Designing a minibinder against an Actinomyces TetR family regulator

A tryptophan on one of the target's helices is the landmark of this site. Its broad indole ring lies beside a stretch of aliphatic and aromatic side chains, with arginines around the edges. The target is a TetR family transcriptional regulator from Actinomyces, possibly just one domain of it, and the binder is a helical miniprotein of 94 residues. Every structure and outcome here is a computational prediction, and none comes from an assay.

Target sequence: MERDEIIESIVSEYDLEAGFIGQLRMRRFDRAGARRISDAIRRISPEGDVFDIRMARHLYAIPILAYWQRERLPSGEQCDLDEFVDRLFEVCVHALGAP

Starting binder: QNKDEAFEALVEDAKDLFGDEGEPVAEIIMSIIEKVYDKAFSGPDSKLTDKDYKKLEKELDKKLKEKGVKNPKAKRKLKNDLKFHFRALQKATQ

Predicted starting complex, target first:
Amino acid sequence: MERDEIIESIVSEYDLEAGFIGQLRMRRFDRAGARRISDAIRRISPEGDVFDIRMARHLYAIPILAYWQRERLPSGEQCDLDEFVDRLFEVCVHALGAP
Amino acid sequence: QNKDEAFEALVEDAKDLFGDEGEPVAEIIMSIIEKVYDKAFSGPDSKLTDKDYKKLEKELDKKLKEKGVKNPKAKRKLKNDLKFHFRALQKATQ
């Protein structure tokens, strides 16, 4: 369960057909994809592990990519996206080792 | 050009949303957001202050001019991105 596996899981979400980010581009909020991303980020160890710059850049980029698509989603899914992004920040803060 | 998948995803979406200015837009937002995170996690007592926000907002404006980003939608989106990320991290780290 290495950092490379976590990064590969996140990168798969950029796929236009199967990925969460790709589905946002298609104006769809993929709930299962949101869970996959959150679960992948939760696997990042905040203790003692060297912070991987590739991992950090994904953590920075995902909320931006998601939020850029917000206004194109149906109104009901905009709320779902807002909840996902809020939760994502909580998970990212934990992963980055905030006390 | 680096083969960073996160940056490439940002460039792809920025080109779709903002056209020819997409790559500079992606460069600017990634750089600015990295600075927010770096400040937030620079030490155990580090805090994101309103003064920090104003400094980064000015830096964002400077980078937009330097890179020649003229699209008003792109400028508005990036200012909103900075505000959103800064305030979320400010809240979450305090």

At the start, binder helix 1 runs past target Y14, R25, L65 and the tryptophan, W68. Helix 2 covers target Y60 and I64 and reaches L96, while helix 4 meets target Y67 and F89. Each round applies script-chosen mutations to the current lead, meaning the best binder so far, and they are dropped unless the variant takes over that role. Mutations always refer to the binder.

Round 1 makes A9P/L10F/L17K/E34R, a large predicted loss. P9 and F10 keep their predecessors' neighbors, but proline tends to disrupt a helix. K17 trades contact with target W68 for a position near the similarly charged R72, and R34 cannot keep the salt bridge to target R57. Any of these could contribute.

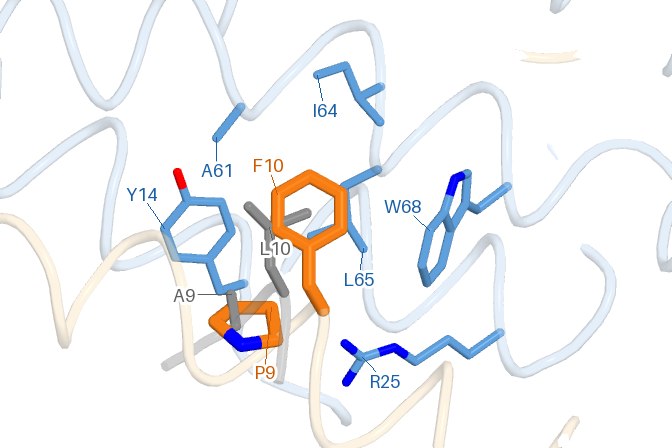
L10F and A9P near target Y14, A61, L65 and W68, with old side chains in gray, new ones in orange and target residues in blue. Only one of the repeated predictions is pictured each time, with dashes for its possible hydrogen bonds; a bond that most other predictions lack is treated as absent in the text.

Round 2 tries L10Q/D81E, and predicted binding is much weaker. Binder L10 sits among target A61, I64, L65 and W68. Glutamine loses A61 and brings a polar amide into these greasy surroundings. E81 keeps the hydrogen bond to target W68 and adds contact with Y67, so position 10 is the likelier cause.

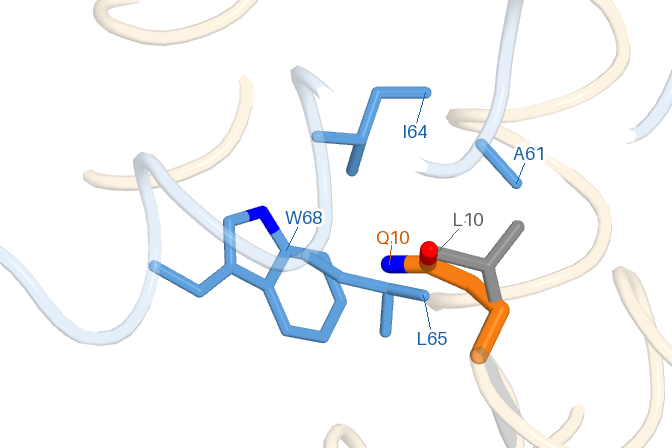
L10Q among target A61, I64, L65 and W68.

With D13L/D16T/E34L/F41G in round 3, the binder is far less likely to bind, by the model. It cannot be placed reliably, so its new contacts are unknown. The mutations remove the acids paired with target R25, R72 and R57, along with the ring that covers target V93, L96 and A98.

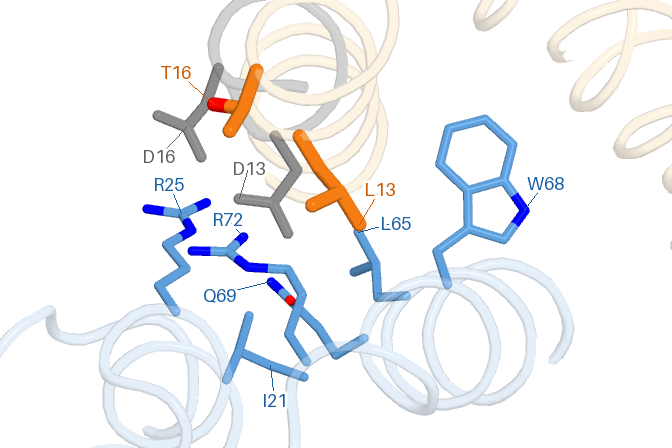
D13L and D16T beside target R25, W68 and R72.

Round 4 brings D4I/D13I/L17V/F18L and a large predicted loss. I4 no longer holds target R57, and I13 lies against target R25 without pairing with its charge. The smaller V17 and L18 still reach target W68. Giving up salt bridges to the flanking arginines is a plausible cost.

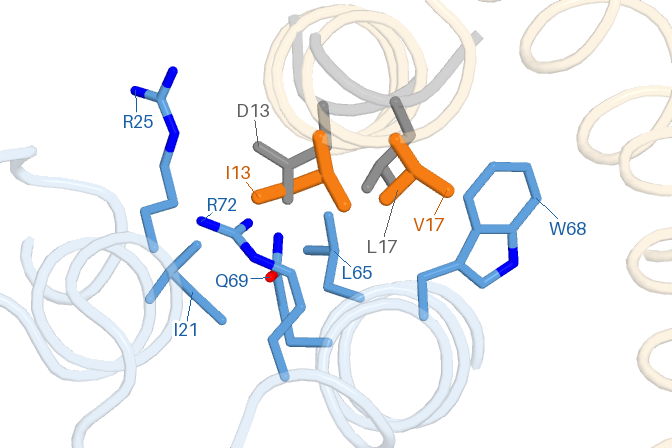
D13I and L17V near target R25, L65, W68 and Q69.

Round 5 makes E34Q/H85T, a predicted gain, and this variant becomes the current lead. Q34 stays against target Y60 but gives up the salt bridge to R57. T85 keeps target F89 while releasing P63 and I64. Meanwhile binder D81 meets target I64, and binder D13 gains a hydrogen bond to target Q69. The smaller threonine may let the helices settle more comfortably, though neither mutation is tested alone.

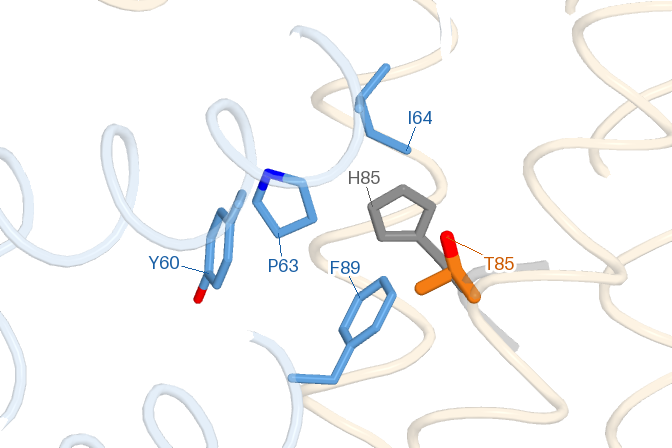
H85T beside target P63, I64 and F89.

In round 6, A9Q/E12D/L17H/A92T leaves predicted binding about the same, and the lead is unchanged. Q9 adds a hydrogen bond to target R25, and T92 adds target E90 to its contact with V93. However, the shorter D12 loses its salt bridge to target R25, and H17 only grazes W68. These changes may cancel out.

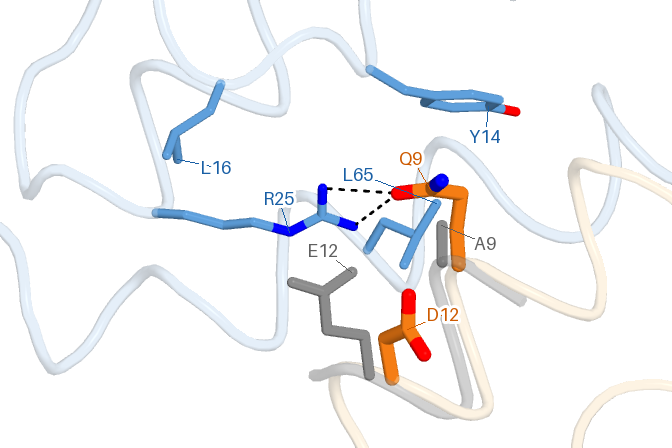
A9Q and E12D near target Y14, R25 and L65.

Round 7 tests D13F/F84W, and predicted binding is weaker. F13 spreads onto target I21 and L24 but cannot form the salt bridge to R25 or the hydrogen bond to Q69. W84 loses the hold that phenylalanine has on target Y67, V85 and F89. The extra nonpolar contact at position 13 apparently does not cover these costs.

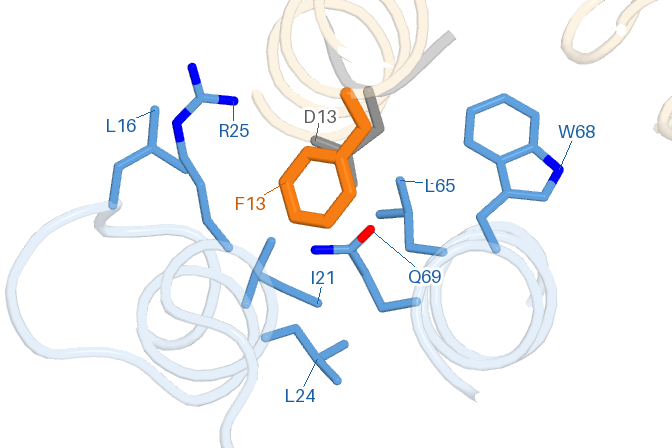
D13F among target I21, L24, R25, W68 and Q69.

After E5R/E12D/L17M/K91R in round 8, the design is more likely to bind, by the model, and becomes the current lead. R91 forms a salt bridge with target D86, where lysine has no lasting partner, and flexible M17 stays on target W68. R5 keeps target Y14 but loses V11 and a salt bridge to R54, and it sits near the positive R25. D12 again lets go of target R25. The new bridge is an appealing explanation, but the gain belongs to the whole set.

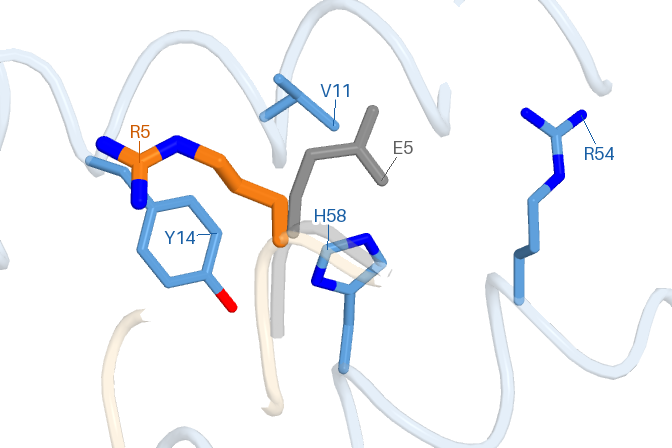
E5R near target V11, Y14, R54 and H58.

Round 9, D13M/I33S/Q34M/D81H, gives a large predicted loss. M13 forfeits the polar bonds to target R25 and Q69, and the small S33 no longer reaches target Y60, although M34 does. H81 touches target Y67 and W68 but lacks aspartate's hydrogen bond to the indole. Both polar pairing and nonpolar cover seem to suffer.

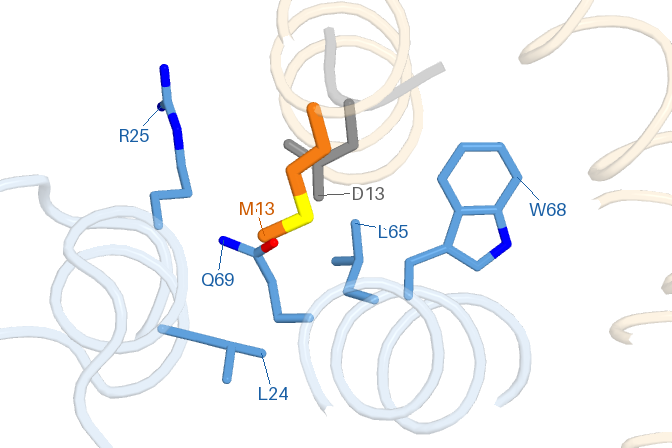
D13M beside target L24, R25, L65 and Q69.

Predicted binding is much weaker with I29F/F41V/L89F/R91G in round 10. Binder F41 spans target V93, L96, G97 and A98, whereas valine merely brushes L96. G91 loses the bridge to target D86 and puts a poor helix former in helix 4. The new rings at binder positions 29 and 89 reach more of the target, without rescuing the set.

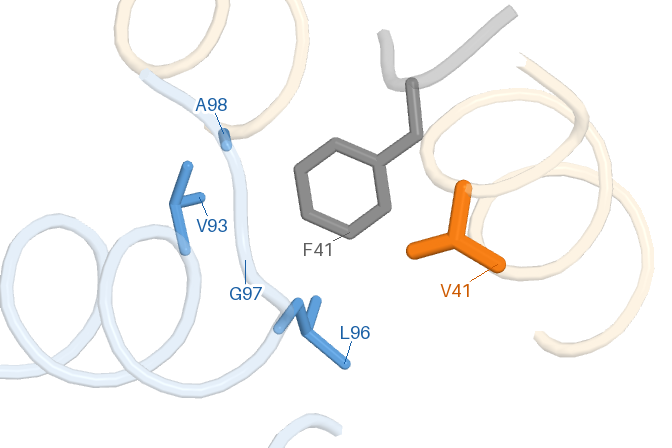
F41V beside target V93, L96, G97 and A98.

Round 11 makes L10V/S31E/I33F/R91K, and the design is far less likely to bind, by the model. The shorter V10 loses target A61, and K91 does not sustain the bridge to target D86. F33 keeps target Y60 and I64, while position 31 stays off the interface. Side-chain reach at 10 and 91 may matter even when the general chemistry is preserved.

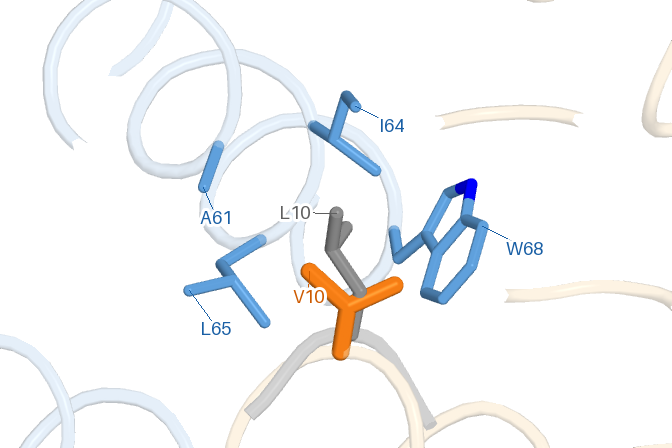
L10V among target A61, I64, L65 and W68.

For D4F/R5L/D13S/Y37P in round 12, the result is a large predicted loss. The model finds no dependable arrangement for the complex. The acids that pair with target R57 and R25 are gone, and proline replaces the tyrosine spanning target Y60, V93 and L96, probably distorting helix 2 as well.

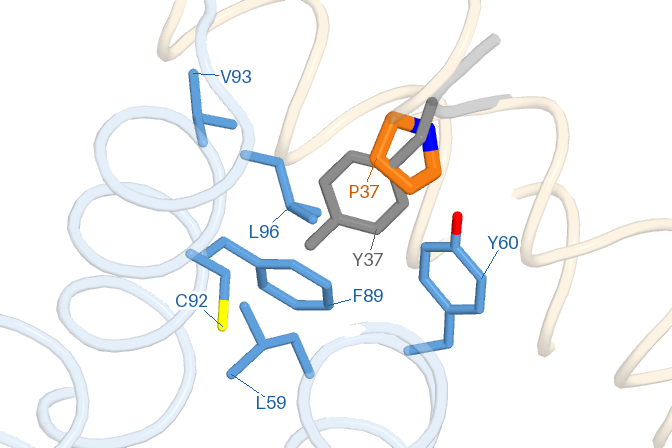
Y37P near target Y60, V93 and L96, with the variant overlaid on the earlier design's pose.

Round 13 tries A6P/L10I, and predicted binding falls steeply. I10 touches the same target residues as leucine, and P6 adds target R57 to H58, so the local contacts do not explain the result. Proline and a beta-branched side chain may strain helix 1. Elsewhere, binder D4 and M30 both lose packing against target R57.

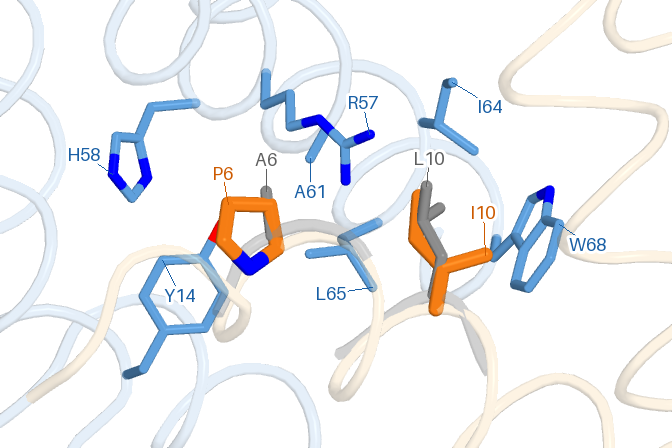
L10I and A6P near target R57, H58, A61, L65 and W68.

L10E/F84Y follows in round 14, with a large predicted loss. No trustworthy binding geometry emerges. Glutamate would place a charge against target A61, L65 and W68, which is likely to be costly, though the added hydroxyl at binder position 84 may share the blame.

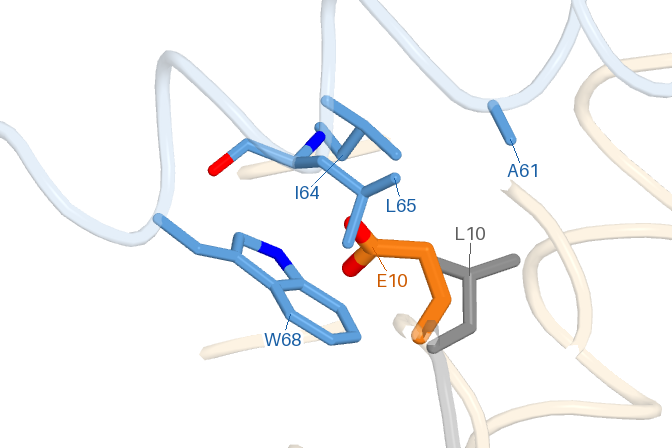
L10E among target A61, I64, L65 and W68, with the variant superposed on the earlier design's pose.

In round 15, F7Y/Y37M/F41W/F84W makes the design much less likely to bind, by the model. M37 retains only target Y60 and W41 only L96, which thins the cover around V93. W84 reaches target P63 and I64 but leaves F89, and position 7 remains marginal. Shape appears to count for more here than ring size.

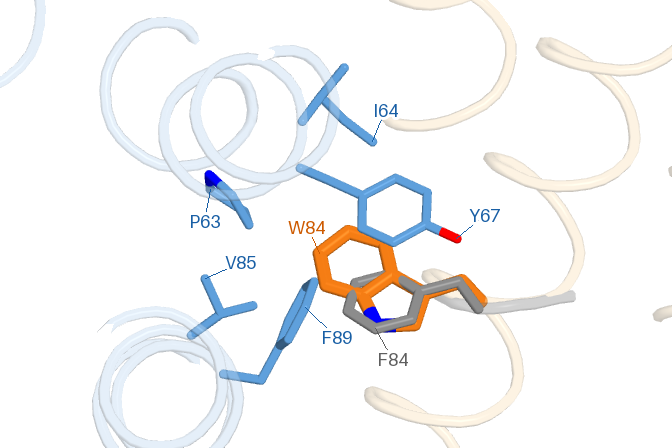
F84W among target P63, I64, Y67, V85 and F89.

Round 16 introduces A6L/D13N/Q34E/A88M, and predicted binding is far weaker. N13 keeps the hydrogen bond to target Q69 but has no charge to offer R25. E34 regains a salt bridge to target R57 while binder D4 loses its own. M88 stays on target F89. The bulkier L6 moves from target H58 to Y14, R57 and A61, perhaps displacing the start of helix 1.

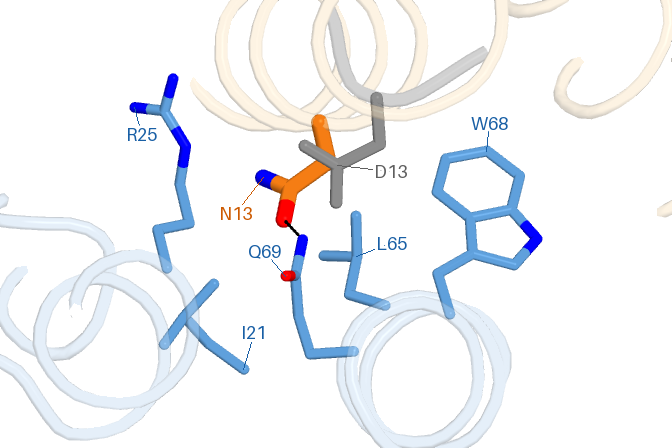
D13N beside target R25, L65, W68 and Q69.

Round 17 makes S42N/K75I, a predicted loss. Neither position holds onto the target before or after, so direct contacts give no explanation. Binder L10 and A14 lose target W68 and binder M30 loses target Y60, which suggests an indirect effect on the binder's shape or seating.

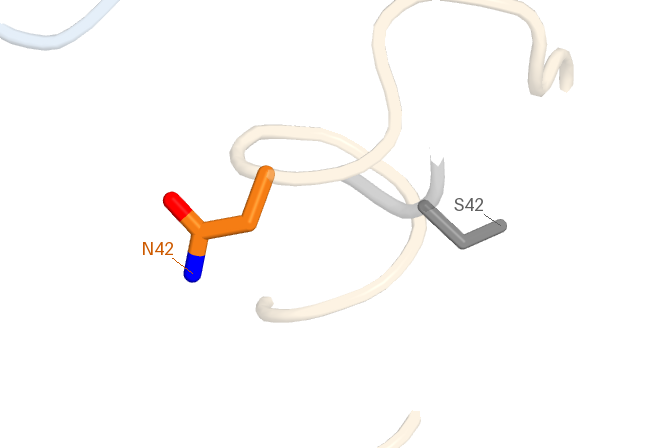
S42N, with the old binder overlaid on the new pose and no target residue near enough to draw.

With F7Y/Y37L/F84A/R91P in round 18, predicted binding is much weaker. The binder shifts, and L37 leaves target V93 and L96 for I53, A56 and R57 while keeping Y60. Y7 is off the interface, A84 retains only target Y67, and P91 loses the bridge to target D86. Removing the rings at 37 and 84 and putting proline into helix 4 probably loosens this side of the complex.

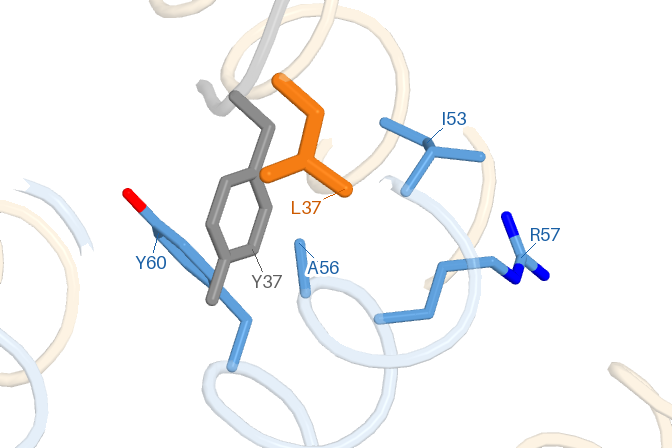
Y37L near target I53, A56, R57 and Y60, with the old binder superposed on the new pose.

Round 19 tests I29E/F84Y/L89Y/R91M and gives a large predicted loss. Y84 keeps phenylalanine's neighbors and adds a hydrogen bond to target D86, but M91 loses the salt bridge to that residue. Binder Y89 moves from target F89 to V93. E29 puts a charge against target I64 and W68, a likely penalty on such a nonpolar surface.

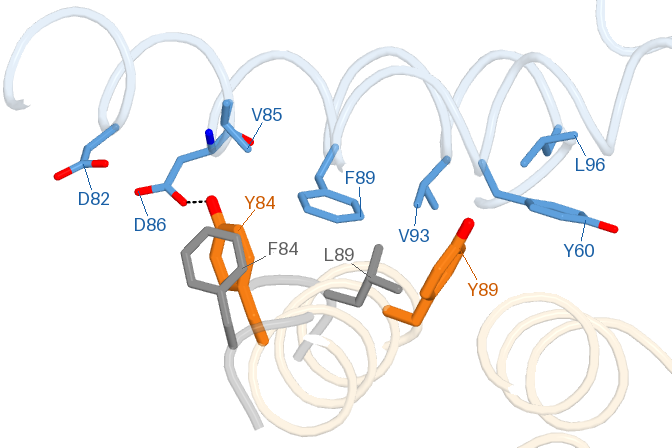
F84Y and L89Y near target V85, D86, F89 and V93.

The best design overall is the lead from round 8, which carries E5R/E12D/L17M/E34Q/H85T/K91R. Its predicted binding is much stronger than that of the starting binder, and its interface is modelled with confidence.

Final binder: QNKDRAFEALVDDAKDMFGDEGEPVAEIIMSIIQKVYDKAFSGPDSKLTDKDYKKLEKELDKKLKEKGVKNPKAKRKLKNDLKFTFRALQRATQ

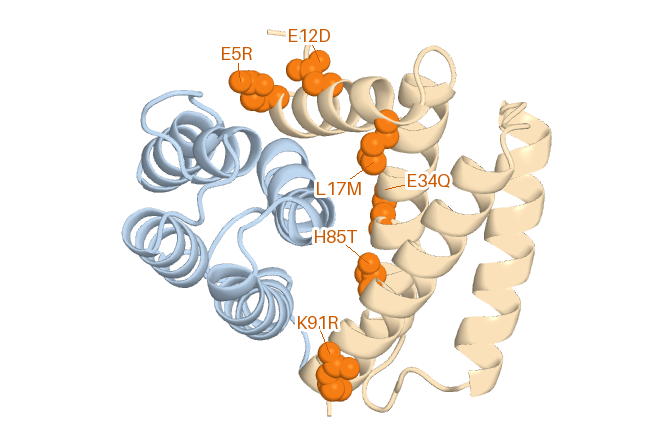
The final complex, with the target in pale blue, the binder in pale orange and side chains that differ from the start as orange spheres.

The predictions favor a nonpolar center with closely fitted side chains. On the binder, that means leucine at 10 against target A61, L65 and W68, methionine at 17 and isoleucine at 29 on W68, and isoleucine at 33 across Y60 and I64. Binder Y37 and F41 cover the patch around target V93 and L96, while binder F84, T85, A88 and L89 surround target F89. Around this center the model favors specific polar partners: aspartate at 4 for target R57, aspartate at 13 for R25 and Q69, aspartate at 81 for the W68 indole, and arginine at 91 for D86. The salt bridges from binder positions 5, 12 and 34 appear dispensable.

The predictions argue against prolines in the contacting helices, polar or charged groups at binder positions 10 and 29, removal of the charge at 13, and either shrinking or enlarging the rings at 37, 41 and 84. Since every round changes several residues together, these preferences are inferences from recurring patterns, and no single mutation's contribution is established.